The target is Immunity protein 35 from Agrococcus, or possibly a single domain of it. The site is a mostly helical surface, with nonpolar side chains set among charged ones, bordered by loops and a short strand. The binder is a nanobody of 113 residues, numbered sequentially rather than by an antibody scheme. Every structure and every effect on binding described here was computed, not measured.

Target sequence: MDAEREASPGISRERALEIVRLMLDALEAQSGARYAIFDGERGIDGILDHGDVWIVVWNAADFVATGDARRMLIGAGPYLVAKDDGAVAMLPSAFPVDEGVSRWRASRGR

Starting nanobody: DVQLVESGGGLVQPGGSLRLSCAASESIFSGSTMAWYRQGPGEQRELVAVIFSDGGAAYADSVKGRFTISRDNAKNMVYLLMSNLRPEDTAVYYCNRKRKSPWGQGTQVTVSS

Structure prediction before any mutation:
């Protein structure tokens, strides 16, 4: 640990990815499938800076690795990680990210 | 080999509190991010709270403000203080580290009037 605690008071990009990996590990333990966060190699970034939240985009590991649409997991909504307090939620895949974030903010006291 | 051992579960009324404990071997605990998960009846196992090696924490949105995760590195212990419990918190609670540790048997929490 090279960074001082006072120099990193919120949830960093790296920690947001770590949190979502833990959530995916739990899903994998139940389903037996493998999941992955996008790594940018196919033009899809796995984590987006959305102001006060991180947005983490994931899918079936085979789809992430190959881009083969036949392997895509339907209904895999992105995860939201709040930068200030680390609150974590999966956003509904039925909404664009901007709308999903807005709904989440309204539910948490605006 | 040493395992994760969860304890502290029980039957509690809505609005009540419990503190769960997780004893881990040094080989599992040292330098590791630790987490609490839960699995309700017929549900998928879900992440509840995370504690990083430096004591930083993150929470599932559904429990934030009610649950507190903490760690005692000298004792290789992780805790989950649960307050204002609701029936939907009923589950078996498990602790584990990031990636590929064997699961313990868990500890049952039942919130019922």
């Amino acid at each position: 640990m090279d960074a001082e605690r006072e120099a990193s008071p919120g949830i960093s990009r790296e920690r947001a990815l770590e949190i979502v990996r833990l959530m995916l590990d739990a899903l994998e333990a139940q389903s037996g499938a493998r999941y992955a966060i996008f790594d940018g190699e196919r033009g899809i970034d796995g984590i987006l800076d959305h102001g006060d939240v991180w947005i983490v985009v994931w899918n079936a590991a085979d789809f992430v690795a190959t881009g083969d649409a036949r392997r895509m997991l339907i209904g895999a909504g992105p995860y939201l990680v709040a930068k200030d307090d680390g609150a974590v939620a999966m956003l509904p895949s039925a909404f664009p990210v901007d709308e999903g974030v807005s709904r989440w903010r309204a539910s948490r006291g605006r | 080999d040493v395992q994760l051992v969860e304890s502290g579960g029980g039957l509690v009324q809505p609005g009540g509190s419990l503190r769960l404990s997780c004893a881990a071997s040094e080989s599992i605990f040292s330098g590791s991010t630790m987490a609490w998960y839960r699995q309700g009846p017929g549900e998928q196992r879900e992440l509840v709270a995370v504690i990083f090696s430096d004591g930083g924490a993150a929470y599932a949105d559904s429990v934030k403000g009610r649950f507190t995760i903490s760690r005692d590195n000298a004792k290789n212990m992780v805790y989950l203080l649960m307050s204002n419990l609701r029936p939907e918190d009923t589950a078996v609670y498990y602790c584990n580290r990031k990636r590929k540790s064997p699961w313990g048997q868990g500890t049952q929490v039942t919130v019922s009037s």

In the starting model, the nanobody's framework residues Y37 and L47, with V50 of CDR2, covered the target's L22, M23 and A26. Also in CDR2, F52 lay against the target's R15, E18 and I19, and D54 formed a salt bridge with R15. From CDR1, T33 hydrogen-bonded to the target's E18, while K98 and R99 of CDR3 touched the same helix. Each variant was made from the running best and compared with it.

The first variant, A58G/R99N, had a strongly negative predicted effect. The nanobody's A58, in CDR2, had packed on the target's I19 and G86, and R99 had rested against the target's R21 despite their like charges. The variant could not be placed on the target reliably. Lost packing may have outweighed any relief from repulsion, but the two mutations were not separated.

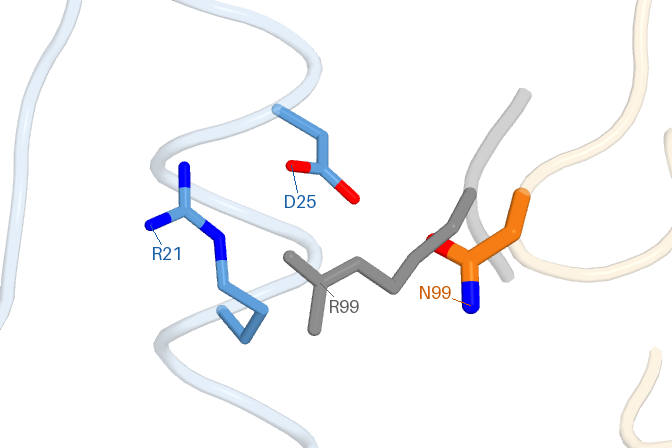
R99N beside the target's R21 and D25, with the old side chain in gray, the new one in orange and target residues in blue. Dashes in these pictures mark polar contacts in a single prediction; some don't hold up in repeat predictions, and the text doesn't count them.

K98G, in CDR3, had a strongly positive predicted effect. The lysine had packed on the target's E18 and L22, whereas glycine only grazed R21, L22 and D25. The nanobody's Y37 gained packing on L22, although A58 loosened its hold on I19 and G86. Removing a long, charged side chain may have let the framework settle onto the nonpolar part of the helix. This variant became the running best.

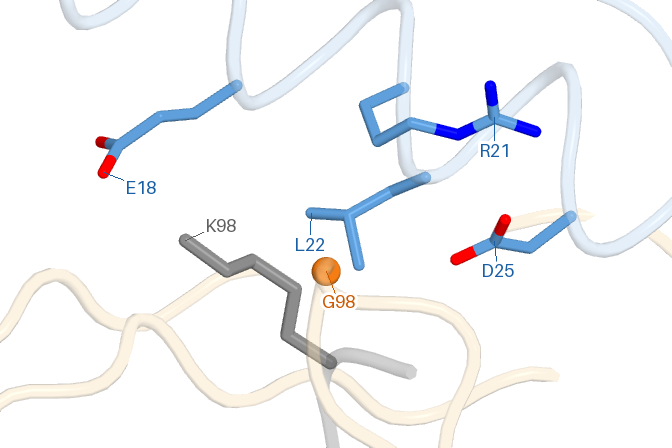
K98G with the target's E18, R21, L22 and D25.

For F52I, the predicted effect was large and negative. The phenylalanine ring in CDR2 had spanned the target's R15, E18 and I19, and with isoleucine the model found no dependable binding position. Isoleucine is also hydrophobic, so the loss probably reflected shape: a branched chain cannot cover the helix as a broad, flat ring does.

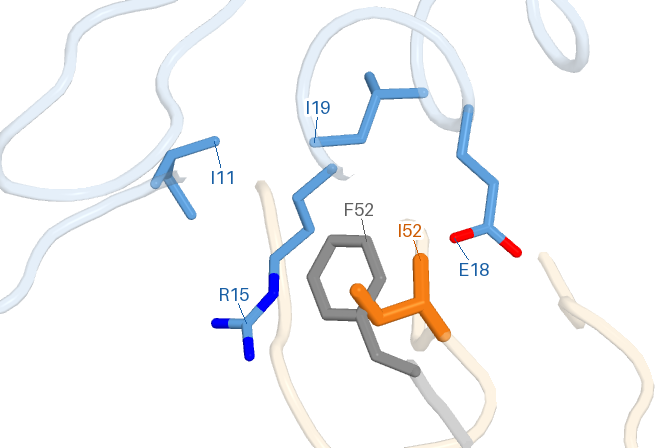
F52I with the target's I11, R15, E18 and I19.

A58P/G98L also gave a strongly negative prediction. Both nanobody positions had been in only light contact, A58 near the target's I19, D85 and G86, and G98 near R21, L22 and D25. The variant's placement was uncertain. Proline could have distorted the CDR2 strand, or leucine could have refilled the space vacated by lysine.

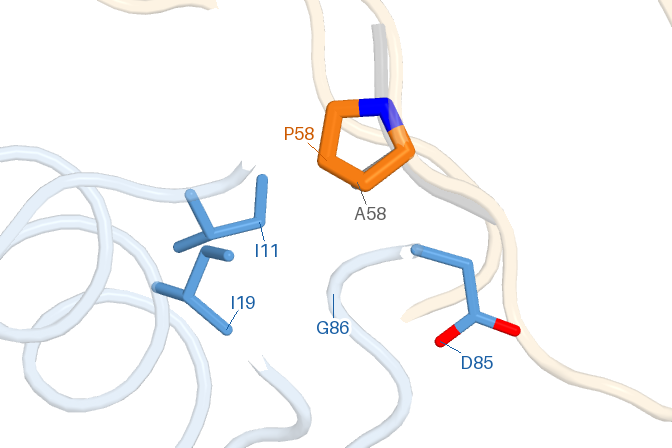
A58P near the target's I11, I19, D85 and G86, with the variant overlaid on the earlier design's pose.

With Y59D/K100S, the predicted effect was negative. In CDR2, Y59 had only brushed the target's D85, and the aspartate made a backbone-to-backbone hydrogen bond with V88. In CDR3, K100 had formed a salt bridge with the target's E28 while lying near the like-charged R21 and R34, and serine kept no stable contact. The nanobody's A35 and Y37 also came off L22. New backbone bonds apparently did not make up for the lost packing and salt bridge.

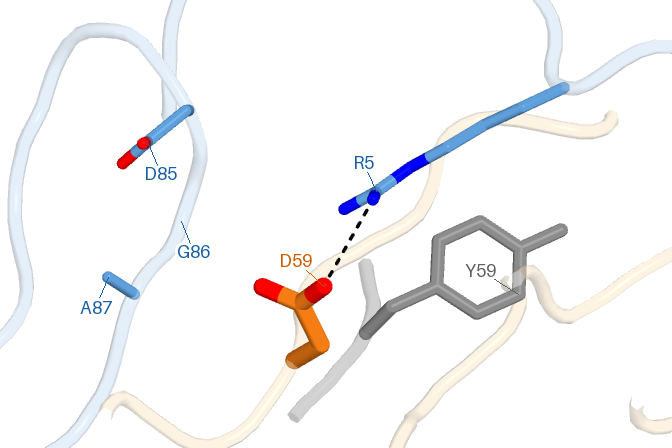
Y59D with the target's R5, D85, G86 and A87.

The pair T33D/S101G had a strongly negative predicted effect. In CDR1, T33 had hydrogen-bonded to the target's E18, and aspartate put a negative charge beside that glutamate instead. The nanobody's F52 lost its packing on E18 as well. Position 101, in CDR3, had no lasting target contact before or after, so repulsion at position 33 was the likelier cause, though glycine may have loosened the loop.

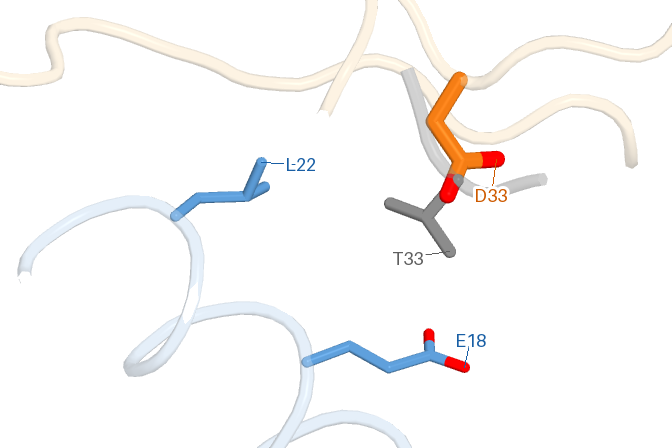
T33D with the target's E18 and L22.

F52S/D54T came out strongly negative in the prediction, and the nanobody adopted a different pose. Serine merely grazed the target's L22, where phenylalanine had covered R15, E18 and I19. Threonine made no stable contact, where aspartate had paired with R15. Losing the ring and the charge together probably left CDR2 with little to hold it on this part of the helix.

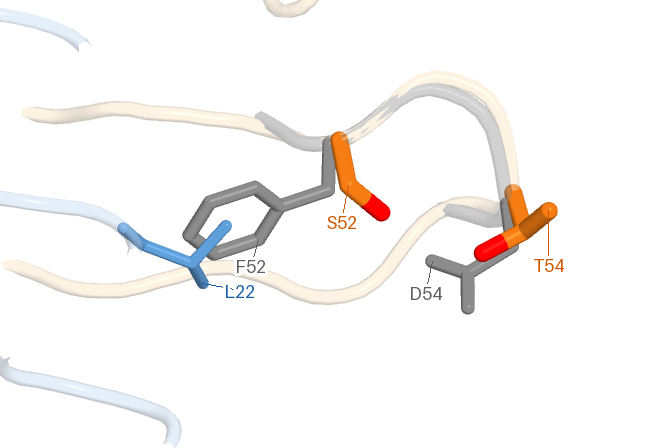
F52S/D54T with the target's L22, showing the old binder overlaid on the new pose.

The predicted effect of F52V was strongly negative too, and no reliable complex emerged. Valine is shorter than isoleucine and similarly branched, so it presumably could not replace the ring's coverage of the target's R15, E18 and I19. Hydrophobicity alone again seemed insufficient.

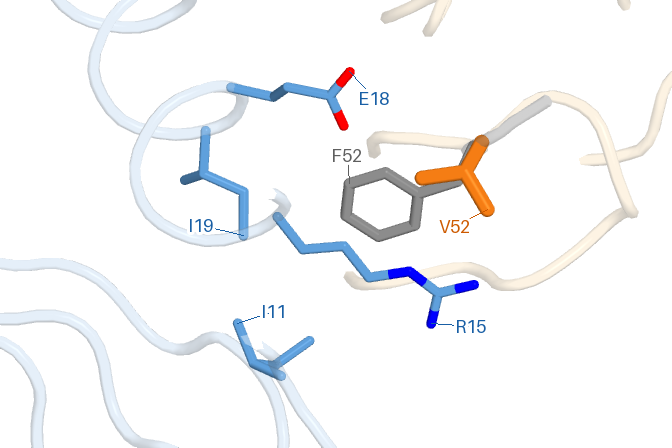
F52V near the target's I11, R15, E18 and I19, with the variant overlaid on the earlier design's pose.

G98P/R99N, in CDR3, had a large negative predicted effect. The nanobody's G98 had lightly touched the target's R21, L22 and D25, and R99 had only grazed D25. Such faint contacts did not explain why the variant lacked a well-defined pose. Exchanging flexible glycine for rigid proline may have reshaped the loop, but R99N, present in an earlier negative variant, could also have contributed.

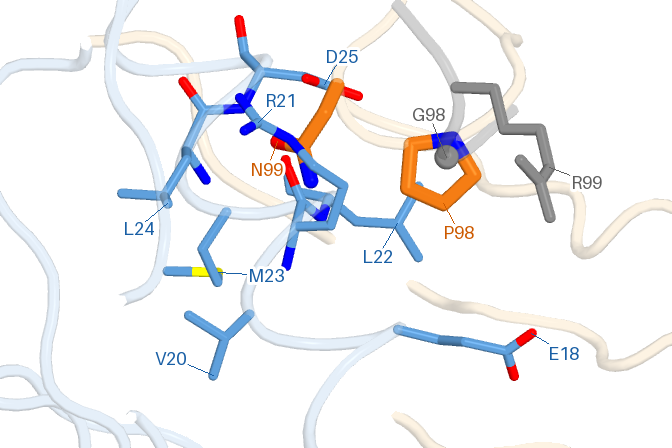
G98P/R99N near the target's E18, R21, L22 and D25, with the variant overlaid on the earlier design's pose.

For F52W/G56Q, both in CDR2, the predicted effect was positive. Tryptophan kept the packing on the target's R15, E18 and I19 and added a hydrogen bond to E18, which its ring NH can supply and phenylalanine cannot. Glycine had scarcely reached R15, whereas glutamine hydrogen-bonded to it and to the backbone of G10, and packed on I11. The nanobody's A58 regained I19 and G86, although A35 and Y37 lost contact with L22. Both mutations added plausible interactions, so neither could take sole credit, and they were carried forward together in the new running best.

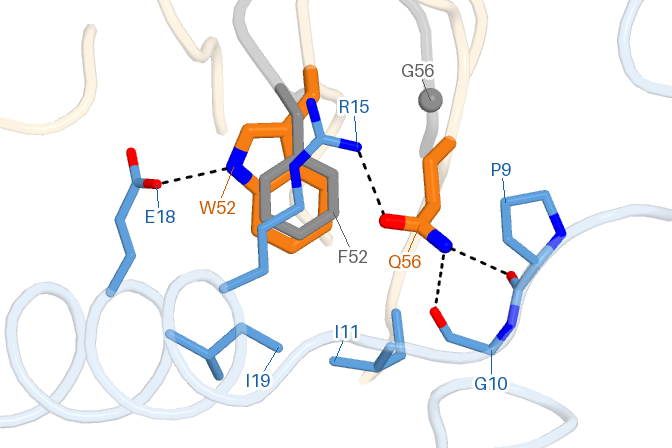
F52W/G56Q with the target's G10, I11, R15, E18 and I19.

W52E produced a strongly negative predicted effect. The tryptophan's packing and its hydrogen bond to the target's E18 gave way to an uncertain pose. Glutamate might in principle have paired with the target's R15, but it removed the aromatic surface and brought a like charge toward E18.

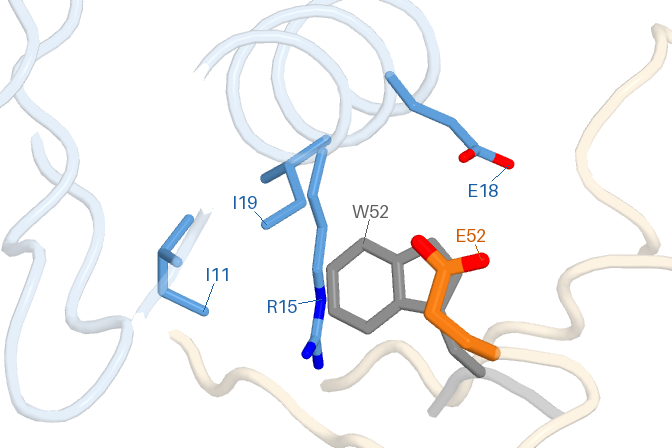
W52E with the target's I11, R15, E18 and I19.

With W52Q, the prediction was again strongly negative, and the nanobody could not be docked with confidence. Glutamine is neutral and can donate a hydrogen bond, so repulsion from the target's E18 could not be the whole story at this position. Together with the isoleucine and valine variants, it pointed to a need for a large aromatic ring.

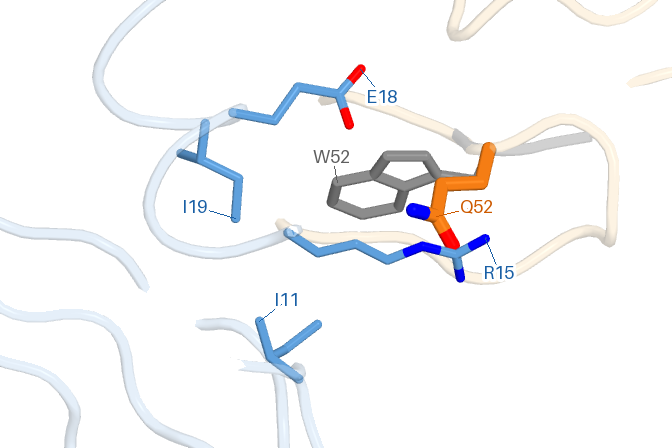
W52Q near the target's I11, R15, E18 and I19, with the variant overlaid on the earlier design's pose.

D54H, in CDR2, had a strongly negative predicted effect. Aspartate had formed the salt bridge with the target's R15, and histidine left the model without a trustworthy pose. Histidine is bulkier and lacks the negative charge, which suggested that this charge pair was an important anchor.

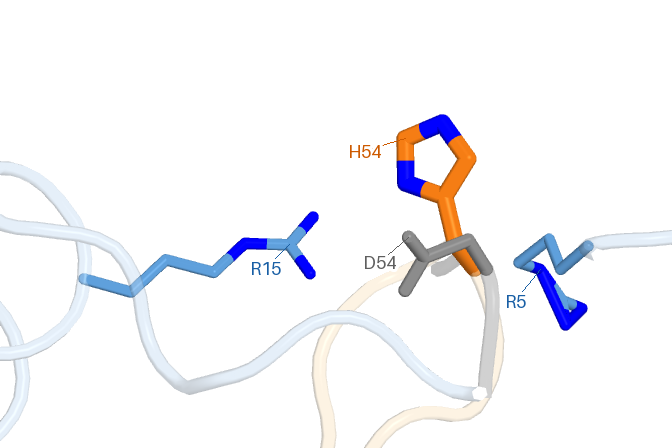
D54H near the target's R5 and R15, with the variant overlaid on the earlier design's pose.

The predicted effect of Q56P was negative. Proline still packed on the target's R15, but the glutamine's hydrogen bonds to R15 and G10 were gone, as was its packing on I11. The nanobody's W52 lost packing on E18 and A58 on I19, while Y37 recovered L22. A polar side chain with some reach seemed to suit position 56 better, though proline's backbone constraint may also have mattered.

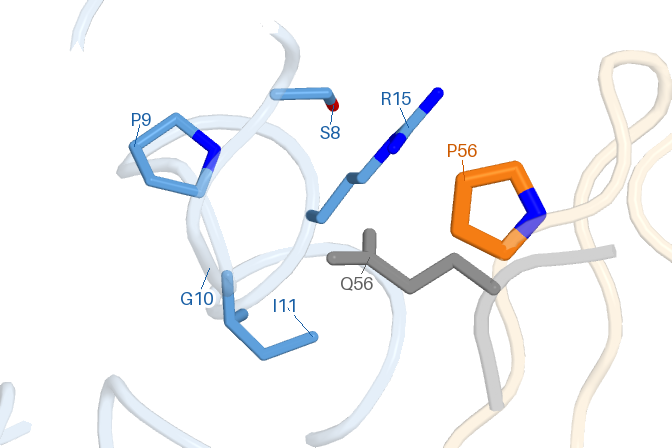
Q56P with the target's S8, P9, G10, I11 and R15.

D54R/G98Y had a large negative predicted effect and yielded no dependable pose. Arginine replaced the salt-bridge partner of the target's R15 with a like charge. Tyrosine put a bulky ring where glycine had just brushed the target's L22 and D25. Either could have disrupted the interface, and the histidine variant had shown that changing D54 alone could be enough.

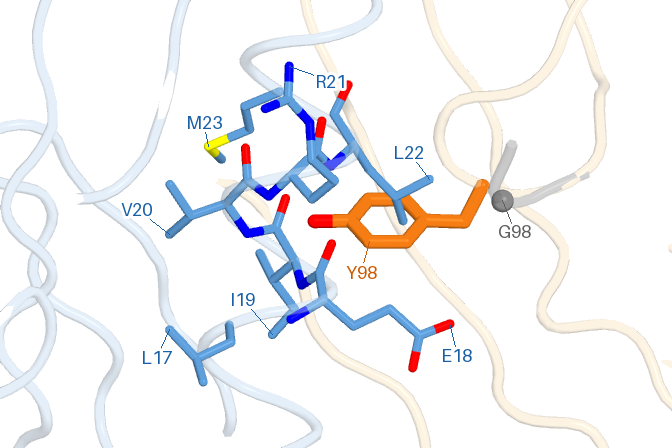
G98Y near the target's E18, I19, R21 and L22, with the variant overlaid on the earlier design's pose.

A58W/Y59K, in CDR2, gave a positive predicted effect. Alanine had packed on the target's I19 and G86. Tryptophan kept those contacts, extended to M23 and V88, and hydrogen-bonded to the backbone of G86. Lysine made no lasting contact, giving up the backbone hydrogen bonds that Y59 by then made with G86 and V88. The nanobody's Y37 returned to L22, while Q56 left I11 and D61 lost its backbone bond to V88. Filling the nonpolar space between helix and strand was the likely source of the gain, although A58W was not tested alone. This variant became the running best.

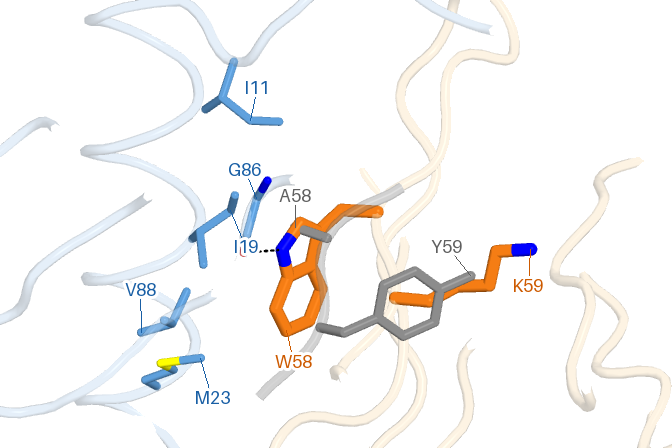
A58W/Y59K with the target's I11, I19, M23, G86 and V88.

For T33P/V50R, the predicted effect was strongly negative, with no reliable placement on the target. In CDR1, proline removed the threonine hydroxyl, and presumably the hydrogen bond to the target's E18. In CDR2, arginine put a long, charged side chain where valine had packed on the target's L22. Either change could have been responsible.

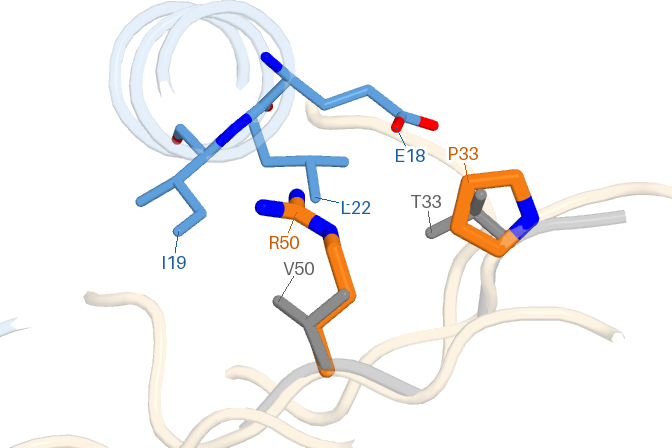
T33P/V50R near the target's E18, I19 and L22, with the variant overlaid on the earlier design's pose.

The best design overall carried F52W/G56Q/A58W/Y59K/K98G. Its predicted binding was far better than that of the starting nanobody, and its interface was modelled with confidence.

Final nanobody: DVQLVESGGGLVQPGGSLRLSCAASESIFSGSTMAWYRQGPGEQRELVAVIWSDGQAWKADSVKGRFTISRDNAKNMVYLLMSNLRPEDTAVYYCNRGRKSPWGQGTQVTVSS

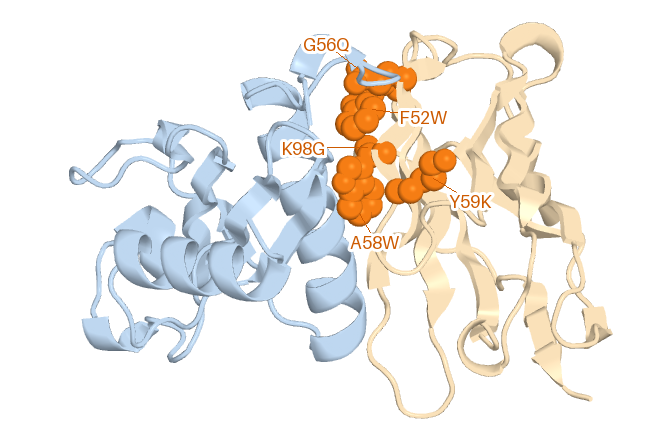
The final complex, with the target in pale blue, the nanobody in pale orange and the side chains that differ from the start as orange spheres.

Against this target, the predictions favored a binder that gripped the helix mainly through CDR2 and the framework. They favored a large aromatic at binder position 52 over the target's R15, E18 and I19, with aspartate at 54 and glutamine at 56 engaging R15. Tryptophan at 58, introduced with lysine at 59, filled the space by the target's I19, M23, G86 and V88. Glycine was preferred to lysine at 98, the only gain traced to a single mutation. The best model also kept the binder's T33 bonded to E18, Y37, L47 and V50 packed on L22, Q39 bonded to Q30, and D61 paired with R108, although most of these residues were never varied.

The predictions most clearly disfavored non-aromatic residues at binder position 52, histidine in place of D54, and proline at 56. On weaker evidence from paired mutations, they also argued against an acid facing the target's E18, a base facing R15 or L22, bulk at binder position 98, and proline at 33, 58 or 98.